Researcher: The site on our target, the Clp protease adapter ClpS from a Rhizobium, sets greasy helix side chains beside a mix of acids and lysines. How can an antibody Fv cover the nonpolar surface while satisfying both kinds of charge?

The target sequence is: MSDNDIALKPKARSKPKLDRPKLYKVILVNDDFTPREFVIMVLKAVFRMSEETGYRVMLTAHKLGTSVVVVCAKDIAETKAKEAVDFGKEAGFPLMFVTEPEE

The starting design is: VH: DVQLQESGPGLVKPSQSLSLTCTVTGYSITSEATHNWIRQFPGNKLEWMGYIYSDGDTRYNPSLKSRISITRDTSKNQFFLQLNSVTTEDTATYYCAIRVQERSYWGQGTLVTVSA VL: DIVLTQSPTIMSVSPGEKVTLTCSASSSVYNFFLYWYQQKPGSSPKVWIYSASNLASGVPARFSGSGSGTSYSLTISSMEAEDAASYFCLQVNLIPSTFGGGTKLELK

Co-folded model of the target and the binder:
């Protein structure tokens, strides 16, 4: 059991304190095969985006290679990323979402 | 041309395992697609059994989960079905199928009869 | 499981008549995940309509697909003898993927 109290300033030797929950990014990875309309549908269905927001996220991934979709707790991020990837697999598209820590 | 061909025994005894091979030509099973097993019962009802995705990830119909295994050999461009503990209710025509977006490639099907 | 219901199980139609086949889902299915398959006796199923409304390659223009949510239809504007077959809807929105029970379309 780790002690996770919030540390305001370090003292000589103290156990790690509870920090803010570690958050994870869910990241849409661009590909050249998945239709834009499908990407937007997944963003709306899994991540509850408006059509306008989904379009902007899709375009960001197209232009920059990736786009951050949401930042949330690890378990939620992994569950949502898997749900979104599975939509692609079921439809036969190489749609990819990944998770990584927010630092 | 993409072609799929099912092979395996046409007769299996109850309580044994059913094993089928899907041999794929004209398409690499490492390309992005689902590689499915589907069966059609007498009376024409179709049941999706499961797939192996091009990355090796598998998904199974929950009704079969304790009995089904789908595997592949990428060097032979083949994927396989194993269904354990069969009963006469597993008698069906078994198809392998690859689904990629709007395209769907099916084998001709192989009848597997489960009887003593 | 999403249950797809196709009724009737058999439909007889005269040449030239308009045909509408229905597929009712027990819960909502996104159009991208709704397929129609045609199957003739002795043959494997063939994709006929994908993403609810798009015709597969080689499918005659007299066919169309429509619908959304829990209600989908396949329509033949004018029945031809070669259209006699069984038609199945398929959803791949939720695992397990499920087929409808099929409608056998016969020429009267």
């Amino acid at each position: 059991m780790s002690d996770n109290d919030i540390a305001l300033k370090p003292k000589a030797r103290s156990k790690p304190k509870l920090d803010r929950p570690k958050l994870y990014k869910v990241i849409l990875v661009n590909d050249d095969f998945t239709p834009r309309e499908f990407v937007i549908m997944v963003l709306k269905a899994v991540f509850r985006m408006s059509e306008e927001t989904g379009y902007r996220v899709m375009l960001t991934a197209h232009k920059l290679g990736t786009s951050v979709v949401v930042v949330c707790a690890k378990d939620i991020a992994e569950t949502k990323a898997k749900e979104a990837v599975d939509f692609g697999k079921e439809a036969g598209f190489p749609l990819m979402f990944v998770t990584e820590p927010e630092e | 041309d993409v072609q799929l061909q099912e092979s395996g025994p046409g007769l299996v005894k109850p309580s044994q395992s059913l094993s089928l091979t899907c041999t794929v030509t004209g398409y690499s099973i490492t390309s992005e697609a689902t590689h499915n097993w589907i069966r059609q019962f007498p009376g024409n009802k179709l049941e999706w059994m499961g797939y192996i995705y091009s990355d090796g990830d598998t998904r199974y119909n929950p009704s079969l989960k304790s009995r089904i295994s789908i595997t592949r050999d990428t060097s032979k461009n083949q994927f396989f079905l194993q269904l354990n503990s069969v009963t006469t209710e597993d008698t069906a025509t078994y198809y392998c199928a690859i689904r990629v977006q709007e395209r769907s490639y099916w084998g001709q099907g192989t009848l597997v009869t489960v009887s003593a | 499981d999403i249950v797809l219901t196709q009724s009737p199980t058999i439909m007889s139609v005269s040449p030239g008549e308009k045909v509408t086949l229905t597929c009712s889902a027990s819960s909502s299915v996104y159009n991208f995940f709704l397929y129609w398959y045609q199957q003739k006796p002795g043959s494997s199923p063939k994709v006929w309509i994908y993403s609810a409304s798009n015709l597969a390659s080689g499918v005659p223009a007299r066919f169309s697909g429509s619908g959304s949510g829990t209600s989908y239809s396949l329509t033949i504007s004018s029945m031809e003898a070669e259209d006699a077959a069984s038609y199945f809807c398929l959803q791949v929105n939720l695992i397990p993927s499920t087929f409808g029970g099929g409608t056998k379309l016969e020429l009267k």

Modeller: Nothing here is measured: the structures are predictions, and the outcomes are computed from their interfaces. Numbering runs sequentially along each chain, and binder residues are marked heavy or light.

Researcher: Heavy Glu32, in CDR-H1, rests against target Pro94. What does Glu32 to Ile do?

Modeller: Predicted binding is essentially unchanged. Ile also reaches target Gly92 and Phe93, but the wider contact brings no clear gain, so the starting sequence remains the working design.

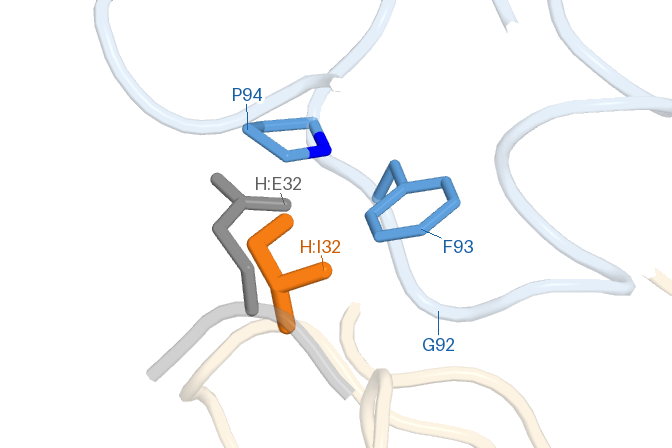
Heavy Glu32 to Ile beside Gly92, Phe93 and Pro94, with the old side chain gray, the new one orange and target residues blue. Here and below, any dashes link polar atoms that lie close in one sampled model; the text goes by what most predictions agree on, which may be fewer bonds.

Researcher: Heavy Thr34, in the same loop, grazes target Lys89. What about Thr34 to Gln?

Modeller: This variant ranks lower and is dropped. Its placement is uncertain, so I can only suggest that the longer side chain fits poorly in these surroundings.

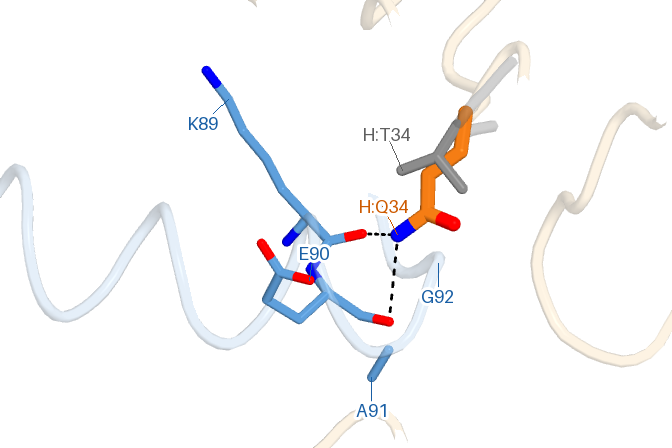
Heavy Thr34 to Gln near target Lys89, Glu90, Ala91 and Gly92.

Researcher: In CDR-H2, heavy Tyr53 lies against target Lys89. And Tyr53 to Ser?

Modeller: Computed binding goes down sharply, and no reliable binding geometry emerges. Ser probably cannot replace the broad surface that a ring offers to lysine's hydrocarbon stem.

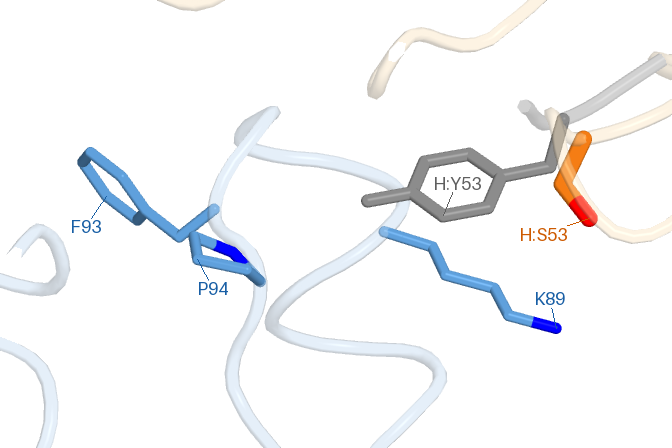
Heavy Tyr53 to Ser near target Lys89, Phe93 and Pro94.

Researcher: Light Val92, in CDR-L3, touches target Glu90. How does Val92 to Arg fare?

Modeller: It scores far below the working design, with no dependable pose. Although the charge complements Glu90, Arg may be too bulky for the space Val occupies.

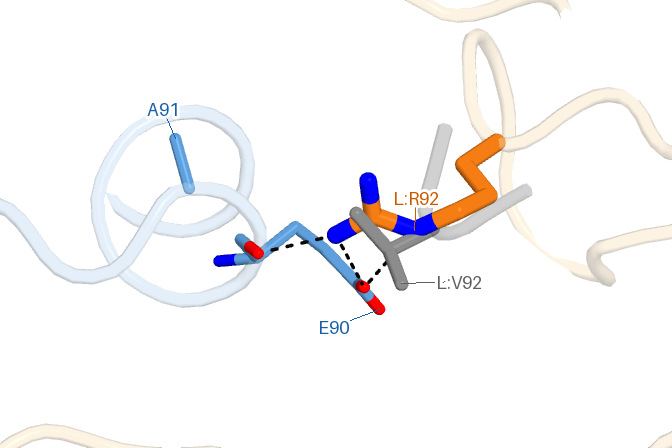
Light Val92 to Arg near target Glu90 and Ala91.

Researcher: Heavy Tyr51, in CDR-H2, leans on target Glu90 and hydrogen-bonds to it. Suppose we combine Tyr51 to Phe with heavy Tyr53 to Leu, next to target Lys89?

Modeller: Predicted binding is greatly reduced, and the complex is poorly defined. Phe lacks the hydrogen-bonding hydroxyl and Leu lacks the ring; either loss could be responsible.

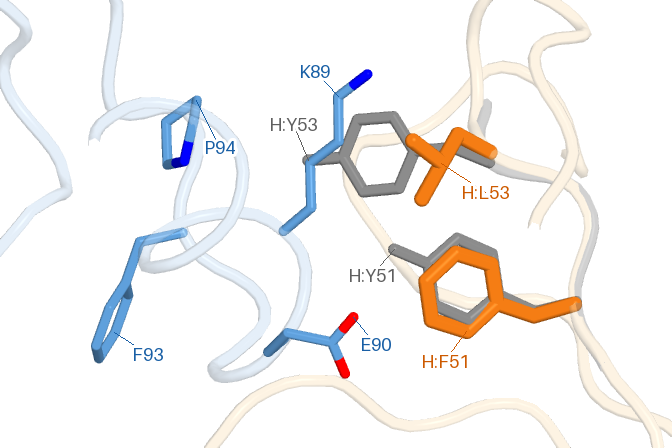
Heavy Tyr51 to Phe and Tyr53 to Leu, laid onto the earlier design's pose near target Lys89, Glu90, Phe93 and Pro94.

Researcher: Light Phe33, in CDR-L1, nestles among target Phe38, Met41, Phe87 and Ala91. What happens with Phe33 to Tyr?

Modeller: I expect a weaker binder. The pose is unreliable, but a hydroxyl would plausibly be costly to bury in so nonpolar a patch.

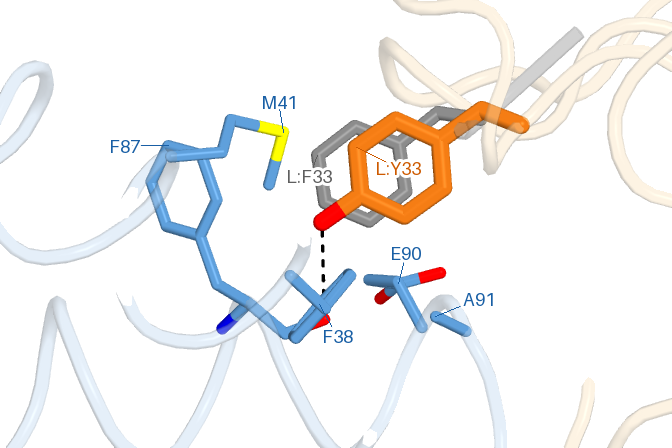
Light Phe33 to Tyr near target Phe38, Met41, Phe87, Glu90 and Ala91.

Researcher: In CDR-H3, heavy Arg99 hydrogen-bonds to the backbone of target Glu90. Heavy Gln101 touches target Phe93 and makes a backbone-to-backbone hydrogen bond with Ala91. What about Arg99 to Tyr with Gln101 to Ser?

Modeller: That pair ranks far lower, without a settled position on the target. Losing Arg's flexible, charged donor or Gln's reach could explain it, and the two cannot be separated.

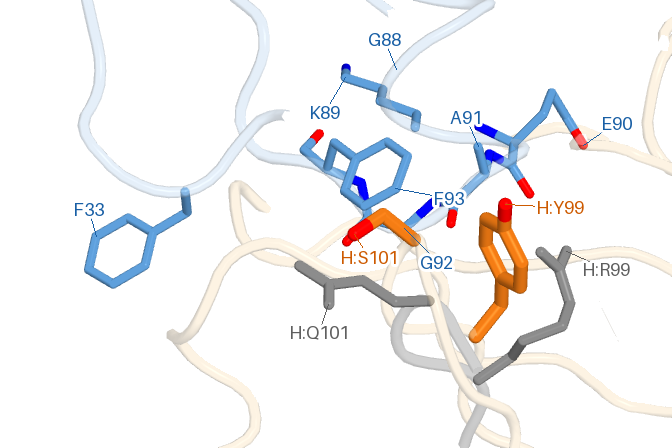
Heavy Arg99 to Tyr and Gln101 to Ser, laid onto the earlier design's pose near target Phe33, Glu90, Ala91, Gly92 and Phe93.

Researcher: Light Tyr35, in CDR-L1, only brushes target Ala91. And Tyr35 to Asn?

Modeller: It scores about level, so Tyr stays. Asn makes no lasting target contact, and light Val92 loses touch with Glu90. The ring seems to contribute little directly.

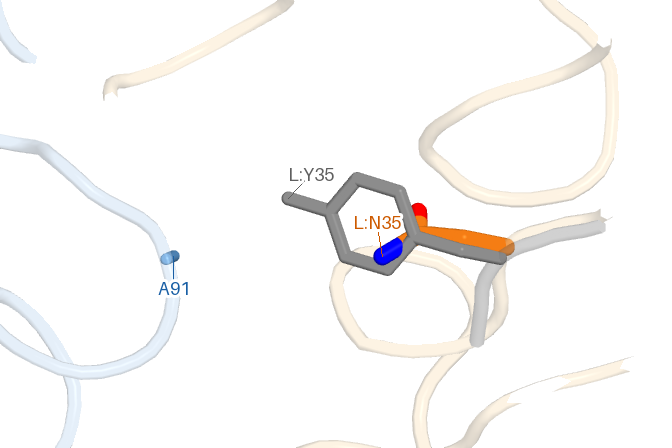
Light Tyr35 to Asn near target Ala91.

Researcher: Heavy Asp57, in CDR-H2, forms a salt bridge with target Lys89 but sits near the like-charged Asp86. What if Asp57 to Thr accompanies light Tyr35 to Asp, beside target Ala91?

Modeller: Computed binding drops steeply, and the docking becomes uncertain. Giving up the bridge or placing an acid near target Glu90 might be the cause, but neither mutation is isolated.

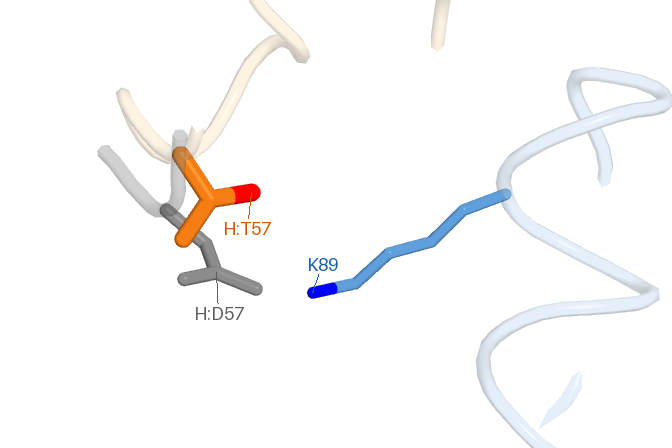
Heavy Asp57 to Thr near target Lys89.

Researcher: Back at heavy Tyr51, the partner of target Glu90, what does Tyr51 to Trp do?

Modeller: Predicted binding is improved, making this the working design. Trp keeps a hydrogen bond to Glu90 and lies across both Lys89 and Glu90. That broader cover seems to outweigh lost contacts from light Phe32 to target Glu37, light Phe33 to Ala91 and light Ile95 to Glu90.

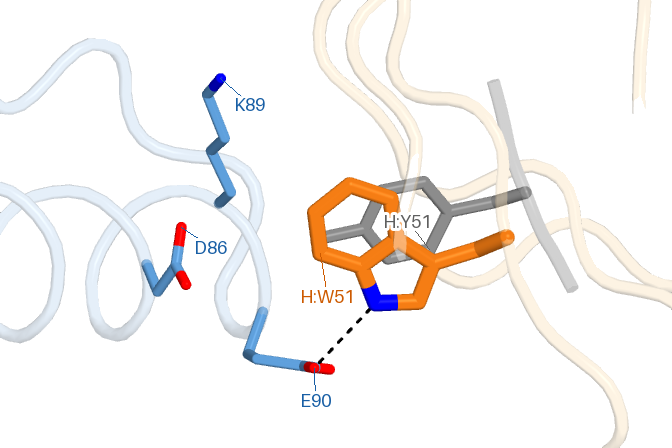
Heavy Tyr51 to Trp near target Asp86, Lys89 and Glu90.

Researcher: With heavy Trp51 spanning those two target residues, how does Trp51 to Ile compare?

Modeller: It is expected to be a much weaker binder, with no trustworthy pose, so Trp stays. Ile is shorter and cannot donate a side-chain hydrogen bond, suggesting that greasiness alone is insufficient here.

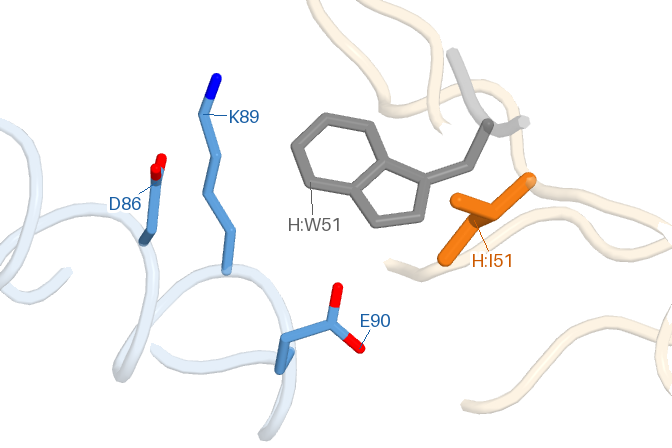
Heavy Trp51 to Ile near target Asp86, Lys89 and Glu90.

Researcher: Heavy Arg59, in CDR-H2, forms a salt bridge with target Asp86, close to the positive Lys82 and Lys89. What about Arg59 to Lys, together with heavy Trp51 to Arg and Tyr53 to Trp, whose old rings both touch Lys89?

Modeller: The variant ranks higher, and all three carry forward. Arg51 makes a salt bridge to Glu90, Trp53 covers Lys89 and Gly92, and Lys59 keeps Asp86 without crowding Lys89. Light Phe32 and Phe33 regain Glu37 and Ala91, while a heavy Arg99 salt bridge and a light Phe33 contact, both to Glu90, disappear. Wider packing and less repulsion may help, but the credit belongs to the set.

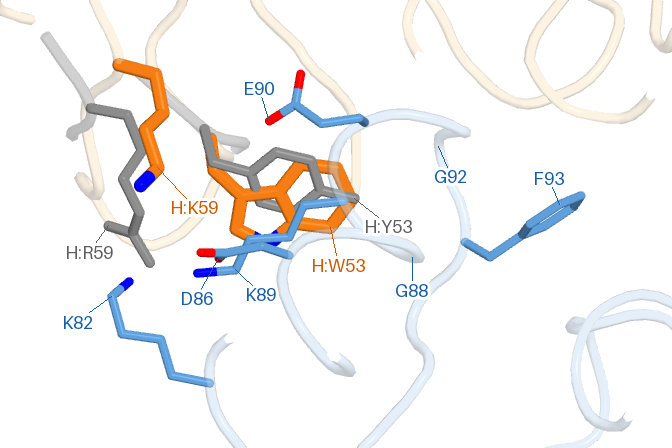
Heavy Tyr53 to Trp and Arg59 to Lys near target Lys82, Asp86, Lys89, Glu90 and Gly92.

Researcher: Heavy Glu32 still rests on target Pro94. And Glu32 to Pro?

Modeller: Computed binding goes up, and Pro joins the working design. It touches the same target residue, so contacts do not explain the gain. Since Ile made no clear difference earlier, loop stiffening is a likelier reason than charge removal.

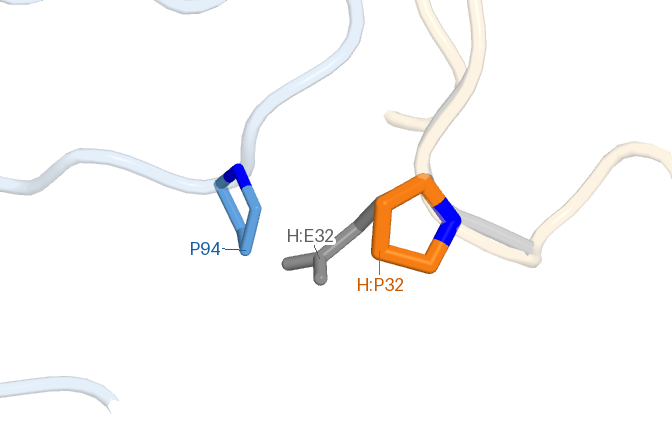
Heavy Glu32 to Pro beside target Pro94.

Researcher: Heavy Thr34 now skims target Lys89 and Glu90. What does Thr34 to Gln do in this setting?

Modeller: Predicted binding is about unchanged, so Thr stays. Gln lies against both residues and hydrogen-bonds to their backbones and the Glu90 side chain, while light Val92 loses Glu90. Burying polar groups may offset the new bonds, and the earlier penalty apparently depends on the surrounding residues.

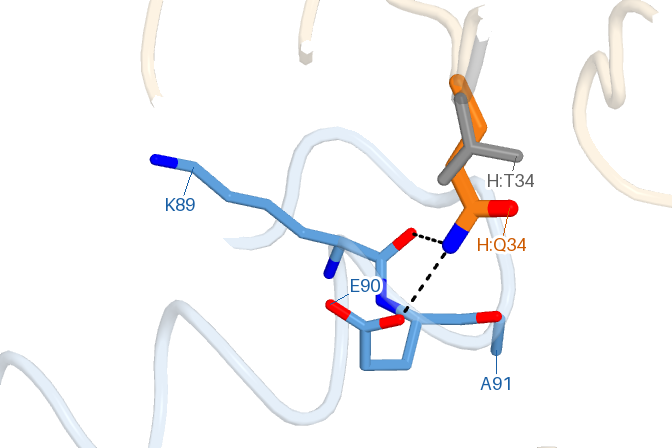
Heavy Thr34 to Gln near target Lys89, Glu90 and Ala91.

Researcher: Light Tyr30, in CDR-L1, covers target Met41, Ala45 and Phe87. How about Tyr30 to Leu?

Modeller: It scores below the working design. Leu retains only Phe87, probably lacking the reach to span this nonpolar surface.

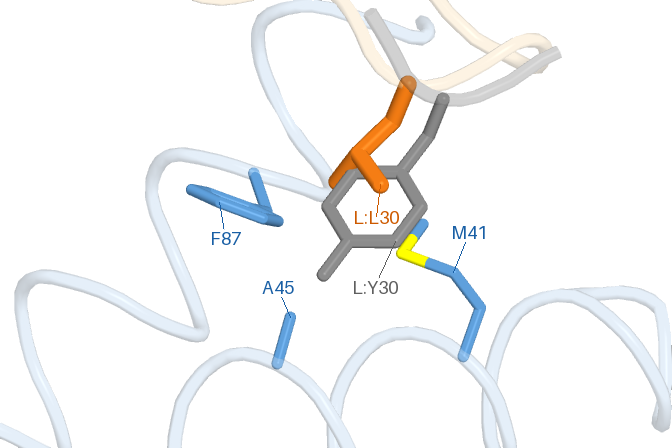
Light Tyr30 to Leu near target Met41, Ala45 and Phe87.

Researcher: Heavy Arg51 pairs with target Glu90, while heavy Thr58 has no persistent target contact. What about Arg51 to Trp with Thr58 to Ile?

Modeller: This is expected to be a stronger binder, and both mutations are kept. Trp again covers Lys89 and Glu90 with a hydrogen bond to the acid, and heavy Asp57 gains a salt bridge to target Lys82. Ile58 makes no steady contact, but it could shape the loop, so Trp cannot take sole credit.

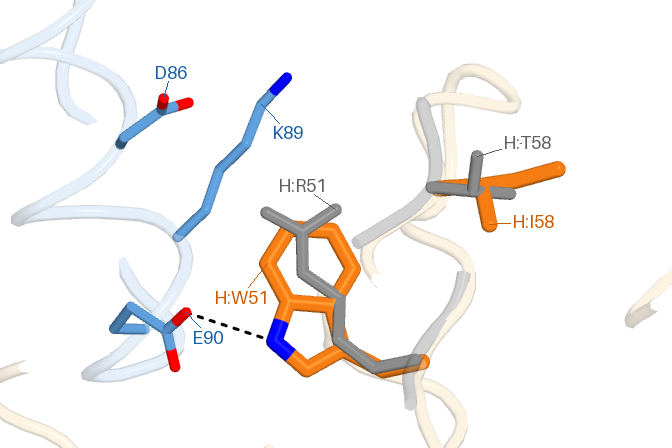
Heavy Arg51 to Trp and Thr58 to Ile, with target Asp86, Lys89 and Glu90.

Researcher: Heavy Arg99 donates a hydrogen bond to the target Glu90 backbone. And Arg99 to Lys?

Modeller: Predicted binding is improved, and Lys enters the working design. It preserves that bond and settles against target Ala91 and Gly92, perhaps because its slimmer tip fits the end of the helix more closely.

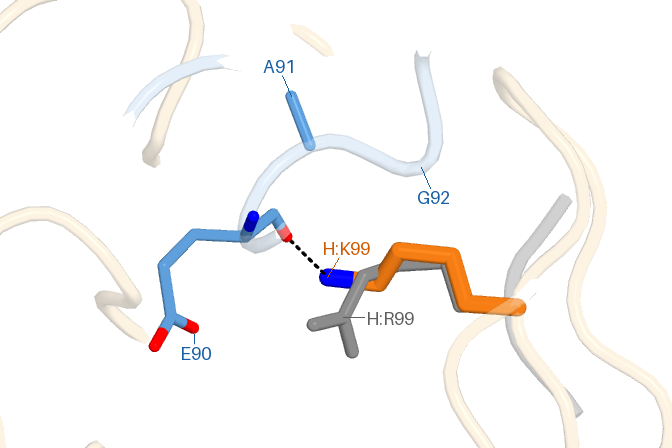
Heavy Arg99 to Lys near target Glu90, Ala91 and Gly92.

Researcher: Heavy Lys59 has its salt bridge to target Asp86, near the like-charged Lys82. What does Lys59 to Gln do?

Modeller: Computed binding goes down, so Lys stays. Gln makes only glancing contact with either residue, suggesting that the bridge is worth more than the repulsion costs.

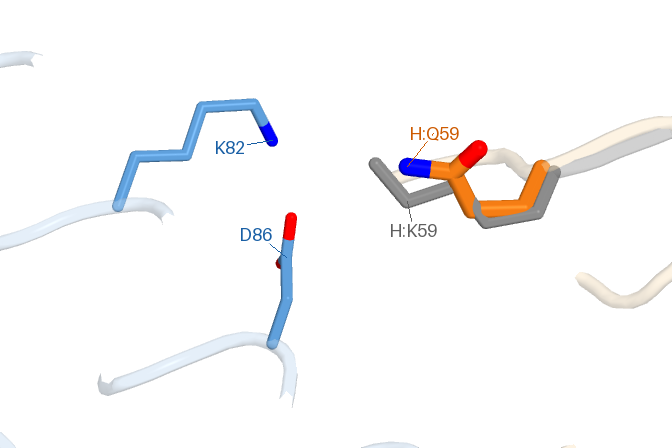
Heavy Lys59 to Gln near target Lys82 and Asp86.

Researcher: Which design ranks highest overall?

Modeller: The one with heavy Pro32, Trp51, Trp53, Ile58, Lys59 and Lys99 and the original light chain. It scores far above the start, with a confidently predicted interface.

Its sequence is: VH: DVQLQESGPGLVKPSQSLSLTCTVTGYSITSPATHNWIRQFPGNKLEWMGWIWSDGDIKYNPSLKSRISITRDTSKNQFFLQLNSVTTEDTATYYCAIKVQERSYWGQGTLVTVSA VL: DIVLTQSPTIMSVSPGEKVTLTCSASSSVYNFFLYWYQQKPGSSPKVWIYSASNLASGVPARFSGSGSGTSYSLTISSMEAEDAASYFCLQVNLIPSTFGGGTKLELK

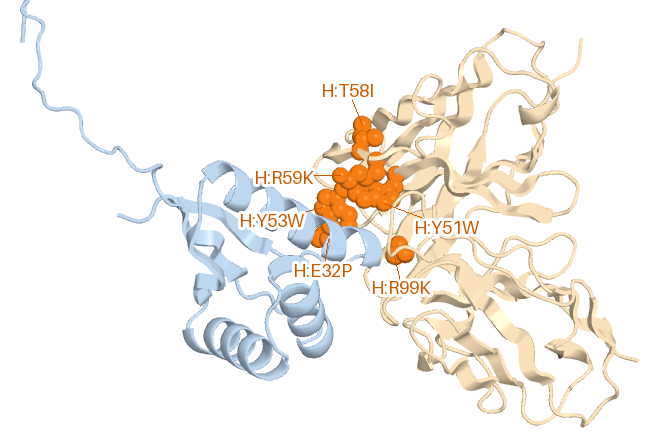
The whole final complex, with the target pale blue, the binder pale orange and side chains that differ from the start as orange spheres.

Researcher: What does this target want from a binder?

Modeller: The predictions favor aromatic cover from light Tyr30, Phe32 and Phe33 over the patch around target Phe38, Met41 and Phe87. Around target Lys89 and Glu90, they favor a large hydrogen-bond donor at heavy 51 and a broad ring at heavy 53, with Trp at both in the top design.

Heavy Asp55 and Asp57 meet target Lys89, with Asp57 also reaching Lys82, while heavy 59 needs a positive charge for Asp86. Where the helix gives way to a loop, heavy Lys99 and Gln101 supply hydrogen bonds to the target backbone, and heavy Pro32 sits against Pro94.

The predictions argue against Ile at heavy 51, Ser at heavy 53, Leu at light 30, a hydroxyl on light Phe33 and Arg at light 92. Extra contacts alone, as with Ile at heavy 32 or Gln at heavy 34, need not raise computed binding.